A methionine on a loop, with a leucine and an isoleucine close by, stood out on an otherwise largely polar face of the target, a dirigent protein from flowering plants (Mesangiospermae). The binder was a 63-residue miniprotein with two helices and a short tail.

Target sequence: MAPFKTSFTILAAFFSLTFLTTIKSETLFARELSAPDQFGLKTEKMTHLRFYLHDIVTAQHPTAVPVAQAATTNTSSTSFGLVLVIDDPLTVGPDLNSTLVGRAQGMFVMSSQSEVSLTMMMNLVFTEGAYKGSTLSVLAQNLVLKNPRELAIVGGTGVFRFARGYIQLRTHTINMTTLNAIVKYDAYALHY

Starting binder: MKDLQKMTQDELLAEYMSSAKEYWAIWRRDGPNGPEADRARKQMLLAGRLAVLQADPAANDDD

This is the structural model for those sequences.
């Protein structure tokens, strides 16, 4: 157990140093940093993550909801102009009852006048294990009627700071009665 | 009442697109709820999901 530093002199010195650092930071909008070591930029590694996304359409609270459409969406064969918000569970196995590992949260936009295509703007938010609290950021085209399909990883947070990479998507299961779908994600994240 | 499971991928895509136009028209007119909206939405989802399965027969593999 670390000793508590209760001396007023030690606390005052520590507060003064913190205050000085804050003042210097407030007077500078930007500065260049010289060494990658300040940010732990070492040898890159590739992490493979496999998880299953659940598109649940039968719940009282569906995991994907339309929130906007263009005046012309109702005459578009590609649903051009439709915007959806999503919050889908991610699990270790294809069964929804398997361990939850995170959630896919964001916005999908039907963004093509000529084919059925989403622009996906979402975070993969991990809630369990070694990656708990970290995210991967996705900004990607998804040709949703194709299988397999590939998404770009454009960043991340936590363990995945500076991440880039890709995700292979394959529809795993469709329940023909409920129309709920399970999509297998194989994410390949390059990061430090 | 079409037998979507016997359709080709091109036929399923056409069915998806027709059903999508109908669903979003109903959604705009009446909102997302109700039996008419539900029917159109289910047809759209079924056609789209079947088209995806036909695009990659290996997609039926289980891990």
């Amino acid at each position: 157990m670390a000793p508590f530093k209760t001396s007023f002199t030690i606390l005052a010195a520590f507060f003064s140093l913190t205050f000085l650092t804050t003042i210097k930071s407030e007077t500078l909008f930007a500065r260049e940093l010289s060494a990658p070591d300040q940010f732990g930029l070492k040898t890159e590694k590739m992490t493979h993550l496999r998880f299953y996304l659940h598109d649940i359409v039968t719940a009282q609270h569906p995991t994907a909801v339309p929130v906007a459409q263009a005046a012309t969406t109702n005459t578009s064969s590609t649903s051009f102009g439709l915007v959806l918000v999503i919050d889908d569970p991610l699990t270790v196995g294809p069964d929804l009852n398997s361990t939850l590992v995170g959630r896919a949260q964001g916005m999908f936009v039907m963004s093509s006048q000529s084919e059925v295509s989403l622009t996906m703007m979402m975070n993969l938010v991990f809630t369990e294990g070694a990656y708990k609290g970290s995210t991967l950021s996705v900004l990607a085209q998804n040709l949703v009627l194709k299988n397999p399909r590939e998404l770009a990883i454009v960043g991340g947070t936590g363990v995945f700071r500076f991440a880039r990479g890709y995700i292979q998507l394959r529809t795993h299961t469709i329940n023909m009665t409920t129309l709920n779908a399970i999509v297998k994600y194989d994410a390949y994240a390059l990061h430090y | 009442m079409k037998d979507l499971q016997k359709m080709t991928q091109d036929e399923l895509l056409a069915e998806y697109m027709s059903s999508a136009k109908e669903y979003w028209a109903i959604w705009r007119r009446d909102g997302p709820n109700g039996p008419e909206a539900d029917r159109a939405r289910k047809q759209m989802l079924l056609a789209g999901r079947l088209a995806v399965l036909q695009a990659d027969p290996a997609a039926n593999d289980d891990d």

At each step, a script made one or more swaps in the parent sequence, meaning the best design so far. All structures and outcomes here were computed, and none came from a laboratory experiment.

## Step 1: R28L/L45A/A51F/D63L

The first swaps were R28L in helix 1, L45A and A51F in helix 2, and D63L at the tail's tip. The starting binder could not be placed reliably on the target, so the old residues had no assignable partners. The set was predicted to be damaging. The variant's position was uncertain too, leaving no contacts to explain the decline.

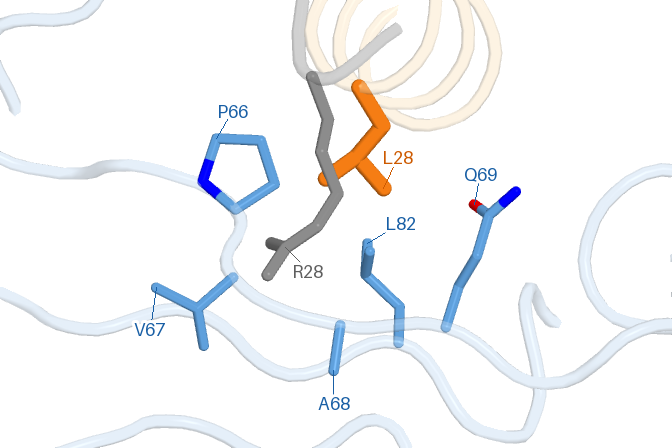
R28L near target Q69 and L82, with the old binder overlaid on the new pose, the old side chain gray, the new one orange and target residues blue. Dashes in these pictures mark polar contacts in a single prediction; the discussion ignores those that don't recur across predictions.

## Step 2: M17K/R49M/D56P/A59P

M17K added a charge to helix 1, R49M removed one from helix 2, and D56P/A59P put prolines in the following loop, all at positions without known contacts. Together they were predicted to be damaging. No dependable binding mode emerged, and the cause remained unclear.

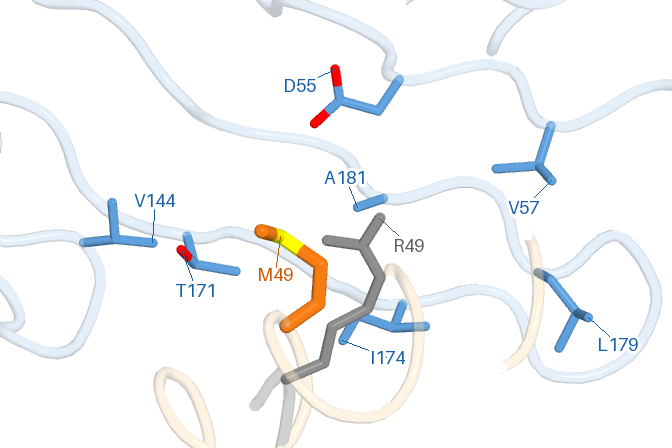
R49M beside target D55, I174 and L179.

## Step 3: K42M

K42M exchanged a helix 2 lysine, also without an established partner, for an uncharged side chain of similar length. The swap was predicted to be tolerated but brought neither a gain nor a settled pose. The starting design remained the parent sequence.

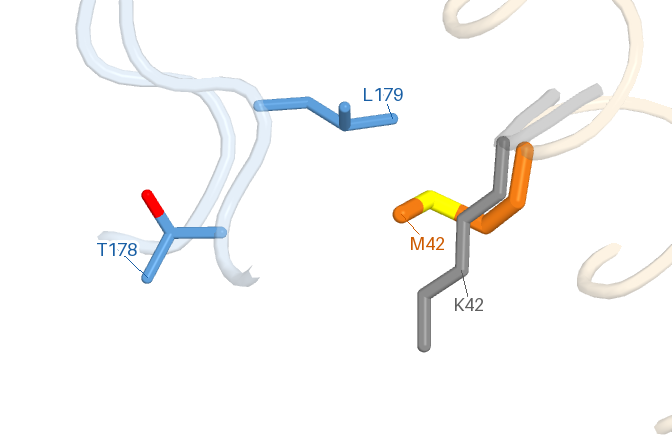
K42M near target T178 and L179.

## Step 4: M17R/A20T/G48F

M17R/A20T made helix 1 more polar, while G48F gave helix 2 an aromatic ring. None of the old residues had a defined place against the target. This combination was predicted to be strongly advantageous, and it became the parent sequence.

The binder now adopted a clear pose. Its R17 hydrogen-bonded to target S77 and the backbone of S114, and formed a salt bridge with E115. Binder T20 rested against target S77, and F48 against target V116 and V144. Arginine's long reach and branched polar tip plausibly linked neighbouring loops, while phenylalanine covered hydrophobic surface that glycine could not. Because the swaps arrived together, none could take sole credit.

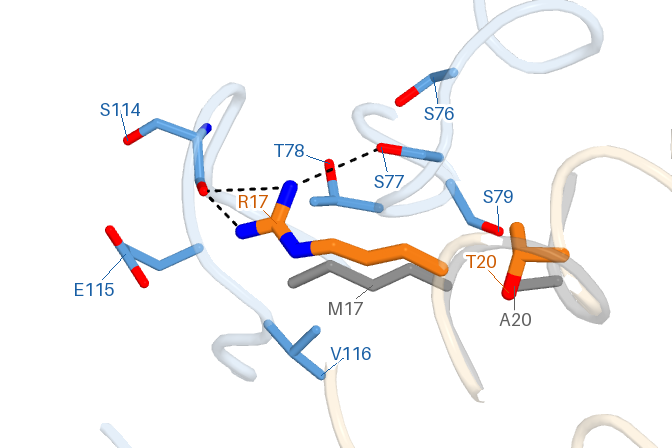
M17R/A20T with target S77, S114, E115 and V116.

## Step 5: R17F/R28L/L53Y

R17F replaced the arginine linking target S77, S114 and E115. R28L removed a side chain hydrogen-bonded to the backbone of target N74, and L53Y enlarged one lying against target T171 and I174. The result was predicted to be severely damaging, and the defined pose disappeared. Neither phenylalanine nor leucine can supply arginine's side-chain hydrogen bonds, a likely cause, although the tyrosine may also have fitted poorly.

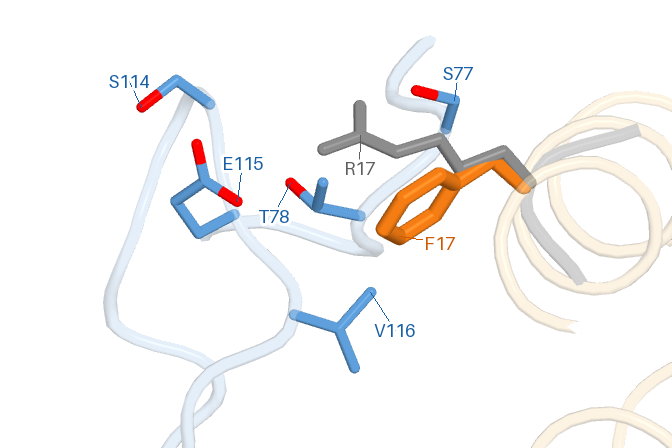
R17F near target S77, S114 and E115, with the variant overlaid on the earlier pose.

## Step 6: R17H/W27T/R28Y/A55Q

R17H changed the same loop-linking arginine, W27T/R28Y changed residues touching target N74, and A55Q replaced an alanine against target L145. These swaps were predicted to be very damaging, with no trustworthy placement left. Histidine may have been too short to stand in for arginine, but the other swaps could equally have contributed.

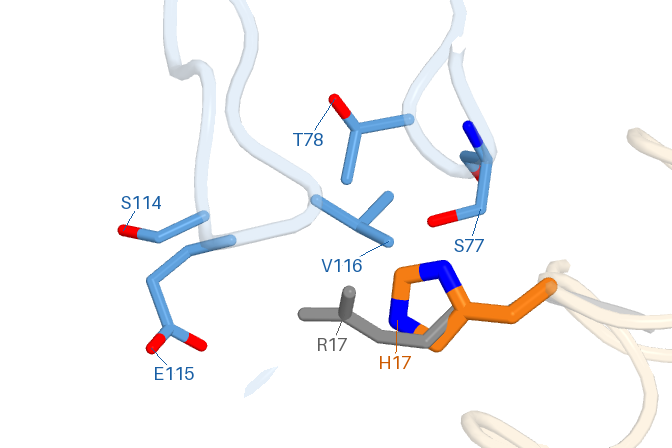
R17H near target S77 and E115, with the variant overlaid on the earlier pose.

## Step 7: R17S/K42L/V52E

R17S shortened the partner of target S77 and E115. It came with K42L and V52E, whose old side chains touched target L179 and V144, respectively. The trio was predicted to be highly damaging, and the binder again lost its footing. Serine probably could not span the loops, and glutamate put a charge where a hydrophobic contact had been. Every replacement of R17 fared badly, though none was tested alone.

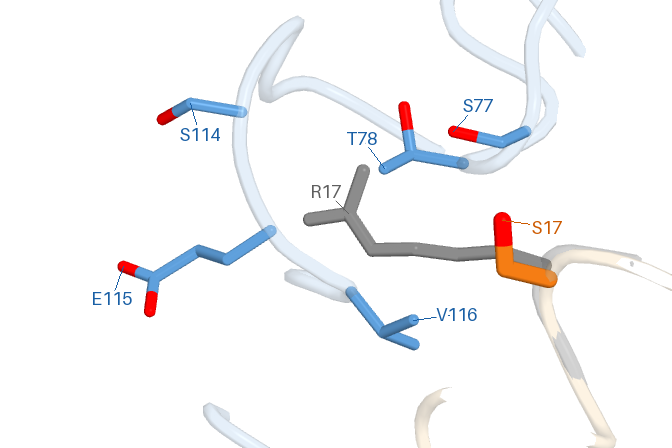
R17S with target S77, S114 and E115.

## Step 8: L46I/A55Y/A58L

L46I reshaped a leucine lying against target M176 and L179. A55Y enlarged the alanine beside target L145, and A58L enlarged one that only grazed target T171 and H172. The change was predicted to be strongly damaging.

The binder shifted. Its I46 kept target L179, Y55 lay against target T171, T173 and I174, and L58 found no lasting partner. Binder F48 lost target V116 and V144, and D56 lost a salt bridge to target R149. The added bulk may have pushed helix 2 out of its seat, making new contacts at the expense of existing ones.

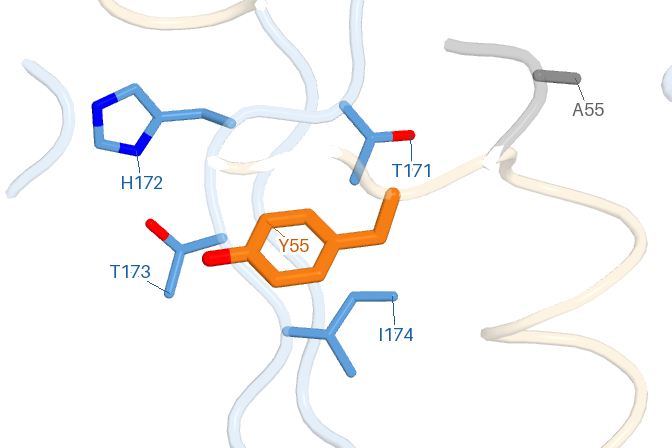
A55Y along target T171 to I174, with the old binder overlaid on the new pose.

## Step 9: K21H/R28E/A59G/D62I

K21H and R28E altered the helix 1 partners of target S77 and N74. A59G changed a residue that touched target R170 and paired with the backbone of T171, while D62I changed one with no consistent contact. Collectively, they were predicted to be very damaging.

Binder H21 hydrogen-bonded to the backbone of target N74, and G59 paired with target H172, but E28 and I62 held nothing steadily. Despite some gains elsewhere, binder Y16, R17 and T20 lost their respective contacts with target V116, S114 and S77. A loosening of helix 1 was a plausible explanation.

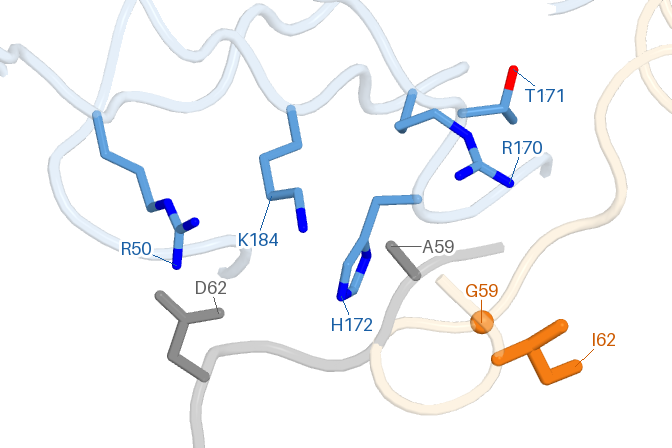
A59G/D62I near target R170, T171 and H172.

## Step 10: L45V

L45V trimmed a helix 2 leucine that touched target V57 and L179. It was predicted to be tolerated, with essentially no change, so the step 4 design stayed the parent sequence. Valine kept target L179 but no longer reached V57, and other packing rearranged, which suggested some latitude in size here.

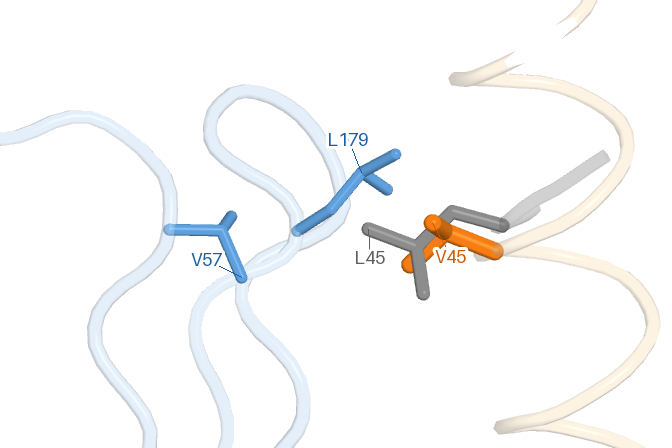
L45V beside target V57 and L179.

## Step 11: K21L

K21L replaced a helix 1 lysine resting against target S77. This single swap was predicted to be advantageous and was carried forward.

Leucine kept the same partner. Farther away, binder V52 moved from target V144 to T171 and I174, binder L53 gained target M176, and binder D56 lost target R149 and R170. Lysine had apparently served only as packing, which leucine could provide without a charge to desolvate. The adjustment of helix 2 may also have helped.

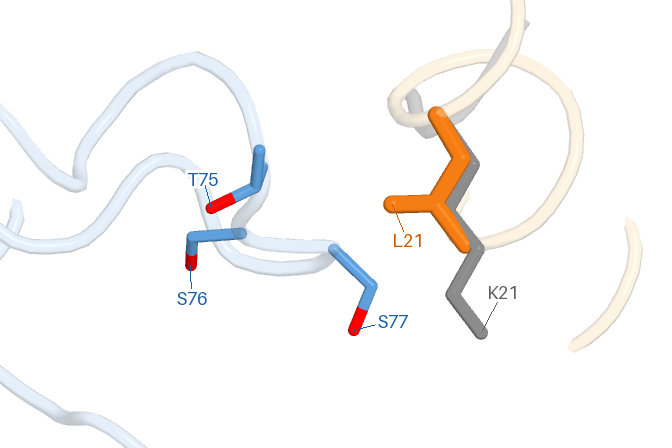
K21L next to target T75, S76 and S77.

## Step 12: V52Q/A58D/D61V/D63N

V52Q changed the valine now lying against target T171 and I174, while A58D/D61V/D63N changed tail residues that lacked stable partners. The set was predicted to be advantageous and became the parent sequence.

Binder Q52 retained target I174, and D58 formed a salt bridge with target R170. The new V61 and N63 only brushed the region around target M176, but binder N60 gained backbone pairing with target I174. Moving negative charge toward the target's arginine may have helped the tail align as a strand, though no swap was isolated.

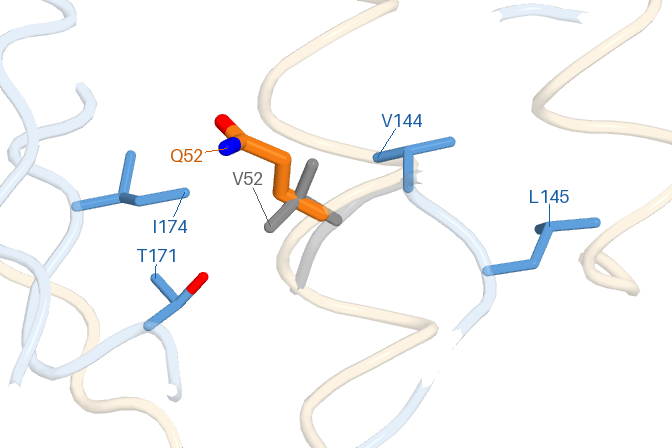
V52Q among target V144, L145, T171 and I174.

## Step 13: N60K

N60K replaced an asparagine whose backbone paired with target H172 and I174, and which also touched T173 and made a further hydrogen bond to the H172 backbone. Lysine was predicted to be tolerated, without benefit, and was not kept. Only the backbone pairing survived, implying that the main chain did most of the work here.

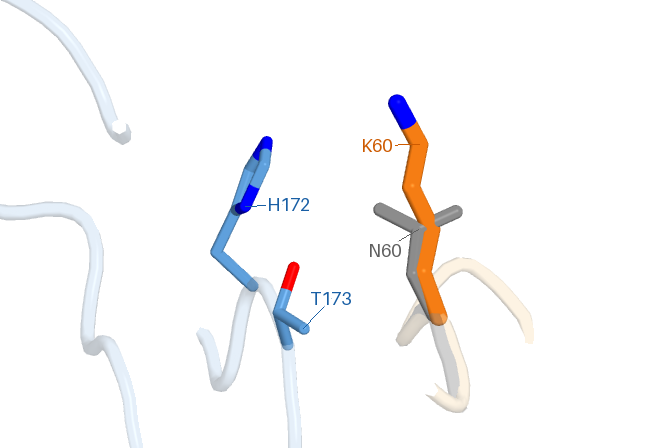
N60K beside target H172 and T173.

## Step 14: L21I/L45V/R49P/A59R

L21I, L45V and A59R changed residues touching target S77, V57 with L179, and T171, respectively. R49P removed an arginine that formed a salt bridge with target D55, lay against I174 and L179, and hydrogen-bonded to the L179 backbone. The combination was predicted to be severely damaging, and no reliable pose remained.

Proline was the likeliest culprit, since it disrupts helices and offers none of arginine's polar chemistry. L45V had been tolerated alone earlier, but L21I and A59R could not be cleared.

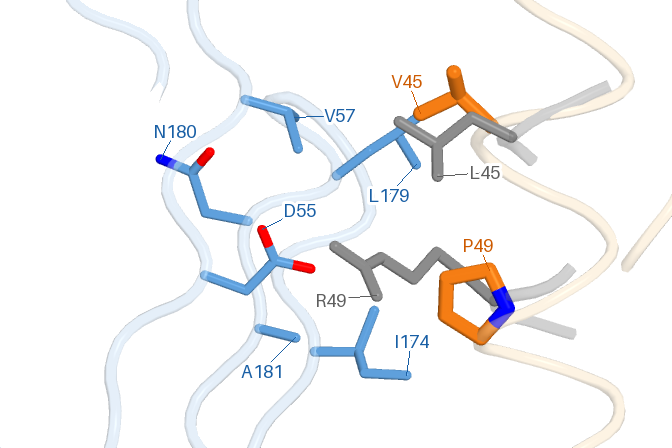
R49P/L45V near target D55, V57 and L179, with the variant overlaid on the earlier pose.

## Step 15: Q9H

Q9H changed a glutamine early in helix 1 that only skimmed target L145. The swap was predicted to be advantageous and was kept. Histidine hydrogen-bonded to the backbone of target L145, while binder A55 moved from that leucine to target K146. The more rigid ring probably presented its donor better than flexible glutamine had.

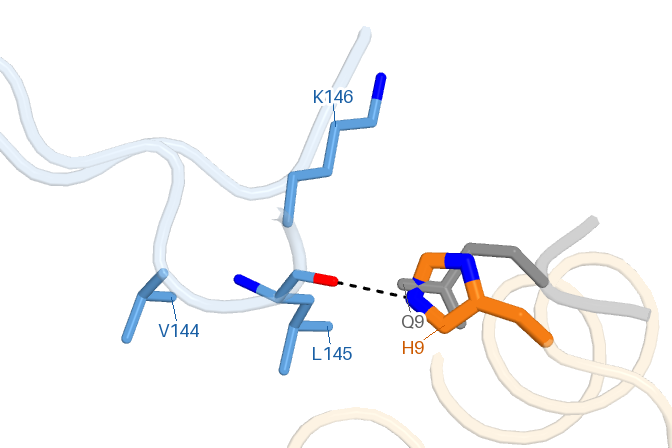
Q9H with target V144, L145 and K146.

## What the predictions favored

The best design came from step 15 and carried Q9H/M17R/A20T/K21L/G48F/V52Q/A58D/D61V/D63N. Together these swaps were predicted to be strongly advantageous over the start, and the interface was modelled with confidence.

Final binder: MKDLQKMTHDELLAEYRSSTLEYWAIWRRDGPNGPEADRARKQMLLAFRLAQLQADPDANVDN

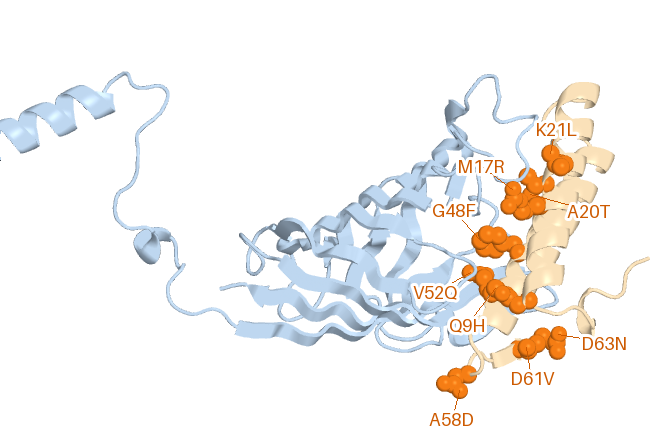
The final complex, with the target pale blue, the binder pale orange and side chains that differ from the start as orange spheres.

On helix 1, the predictions favored hydrogen-bond donors able to reach the target's loops: H9 for target L145, R17 for target S77 and S114, and R28 for target N74. The salt bridge to target E115 was absent from the final model, so R17's reach may have mattered more than its charge. Uncharged T20 and L21 suited target S77, while binder W24 and W27 covered target Q69 and N74.

On helix 2, they favored hydrophobic packing, with F48 against target V144 and L145, and binder leucines 45, 46, 50 and 53 around target I174, M176 and L179. Among these, binder R49 supplied a positive charge for target D55. In the tail, they favored an acid near target R170, finally D56, and backbone pairing from binder N60 and D62 to target H172, I174 and M176.

Binder positions 45 and 60 allowed some variation. The predictions disfavored sets that replaced binder R17 or R28, put a larger residue at 55 or an acid at 52, or introduced proline at 49. Each of those cautions rested on combined swaps, so the individual costs remained uncertain.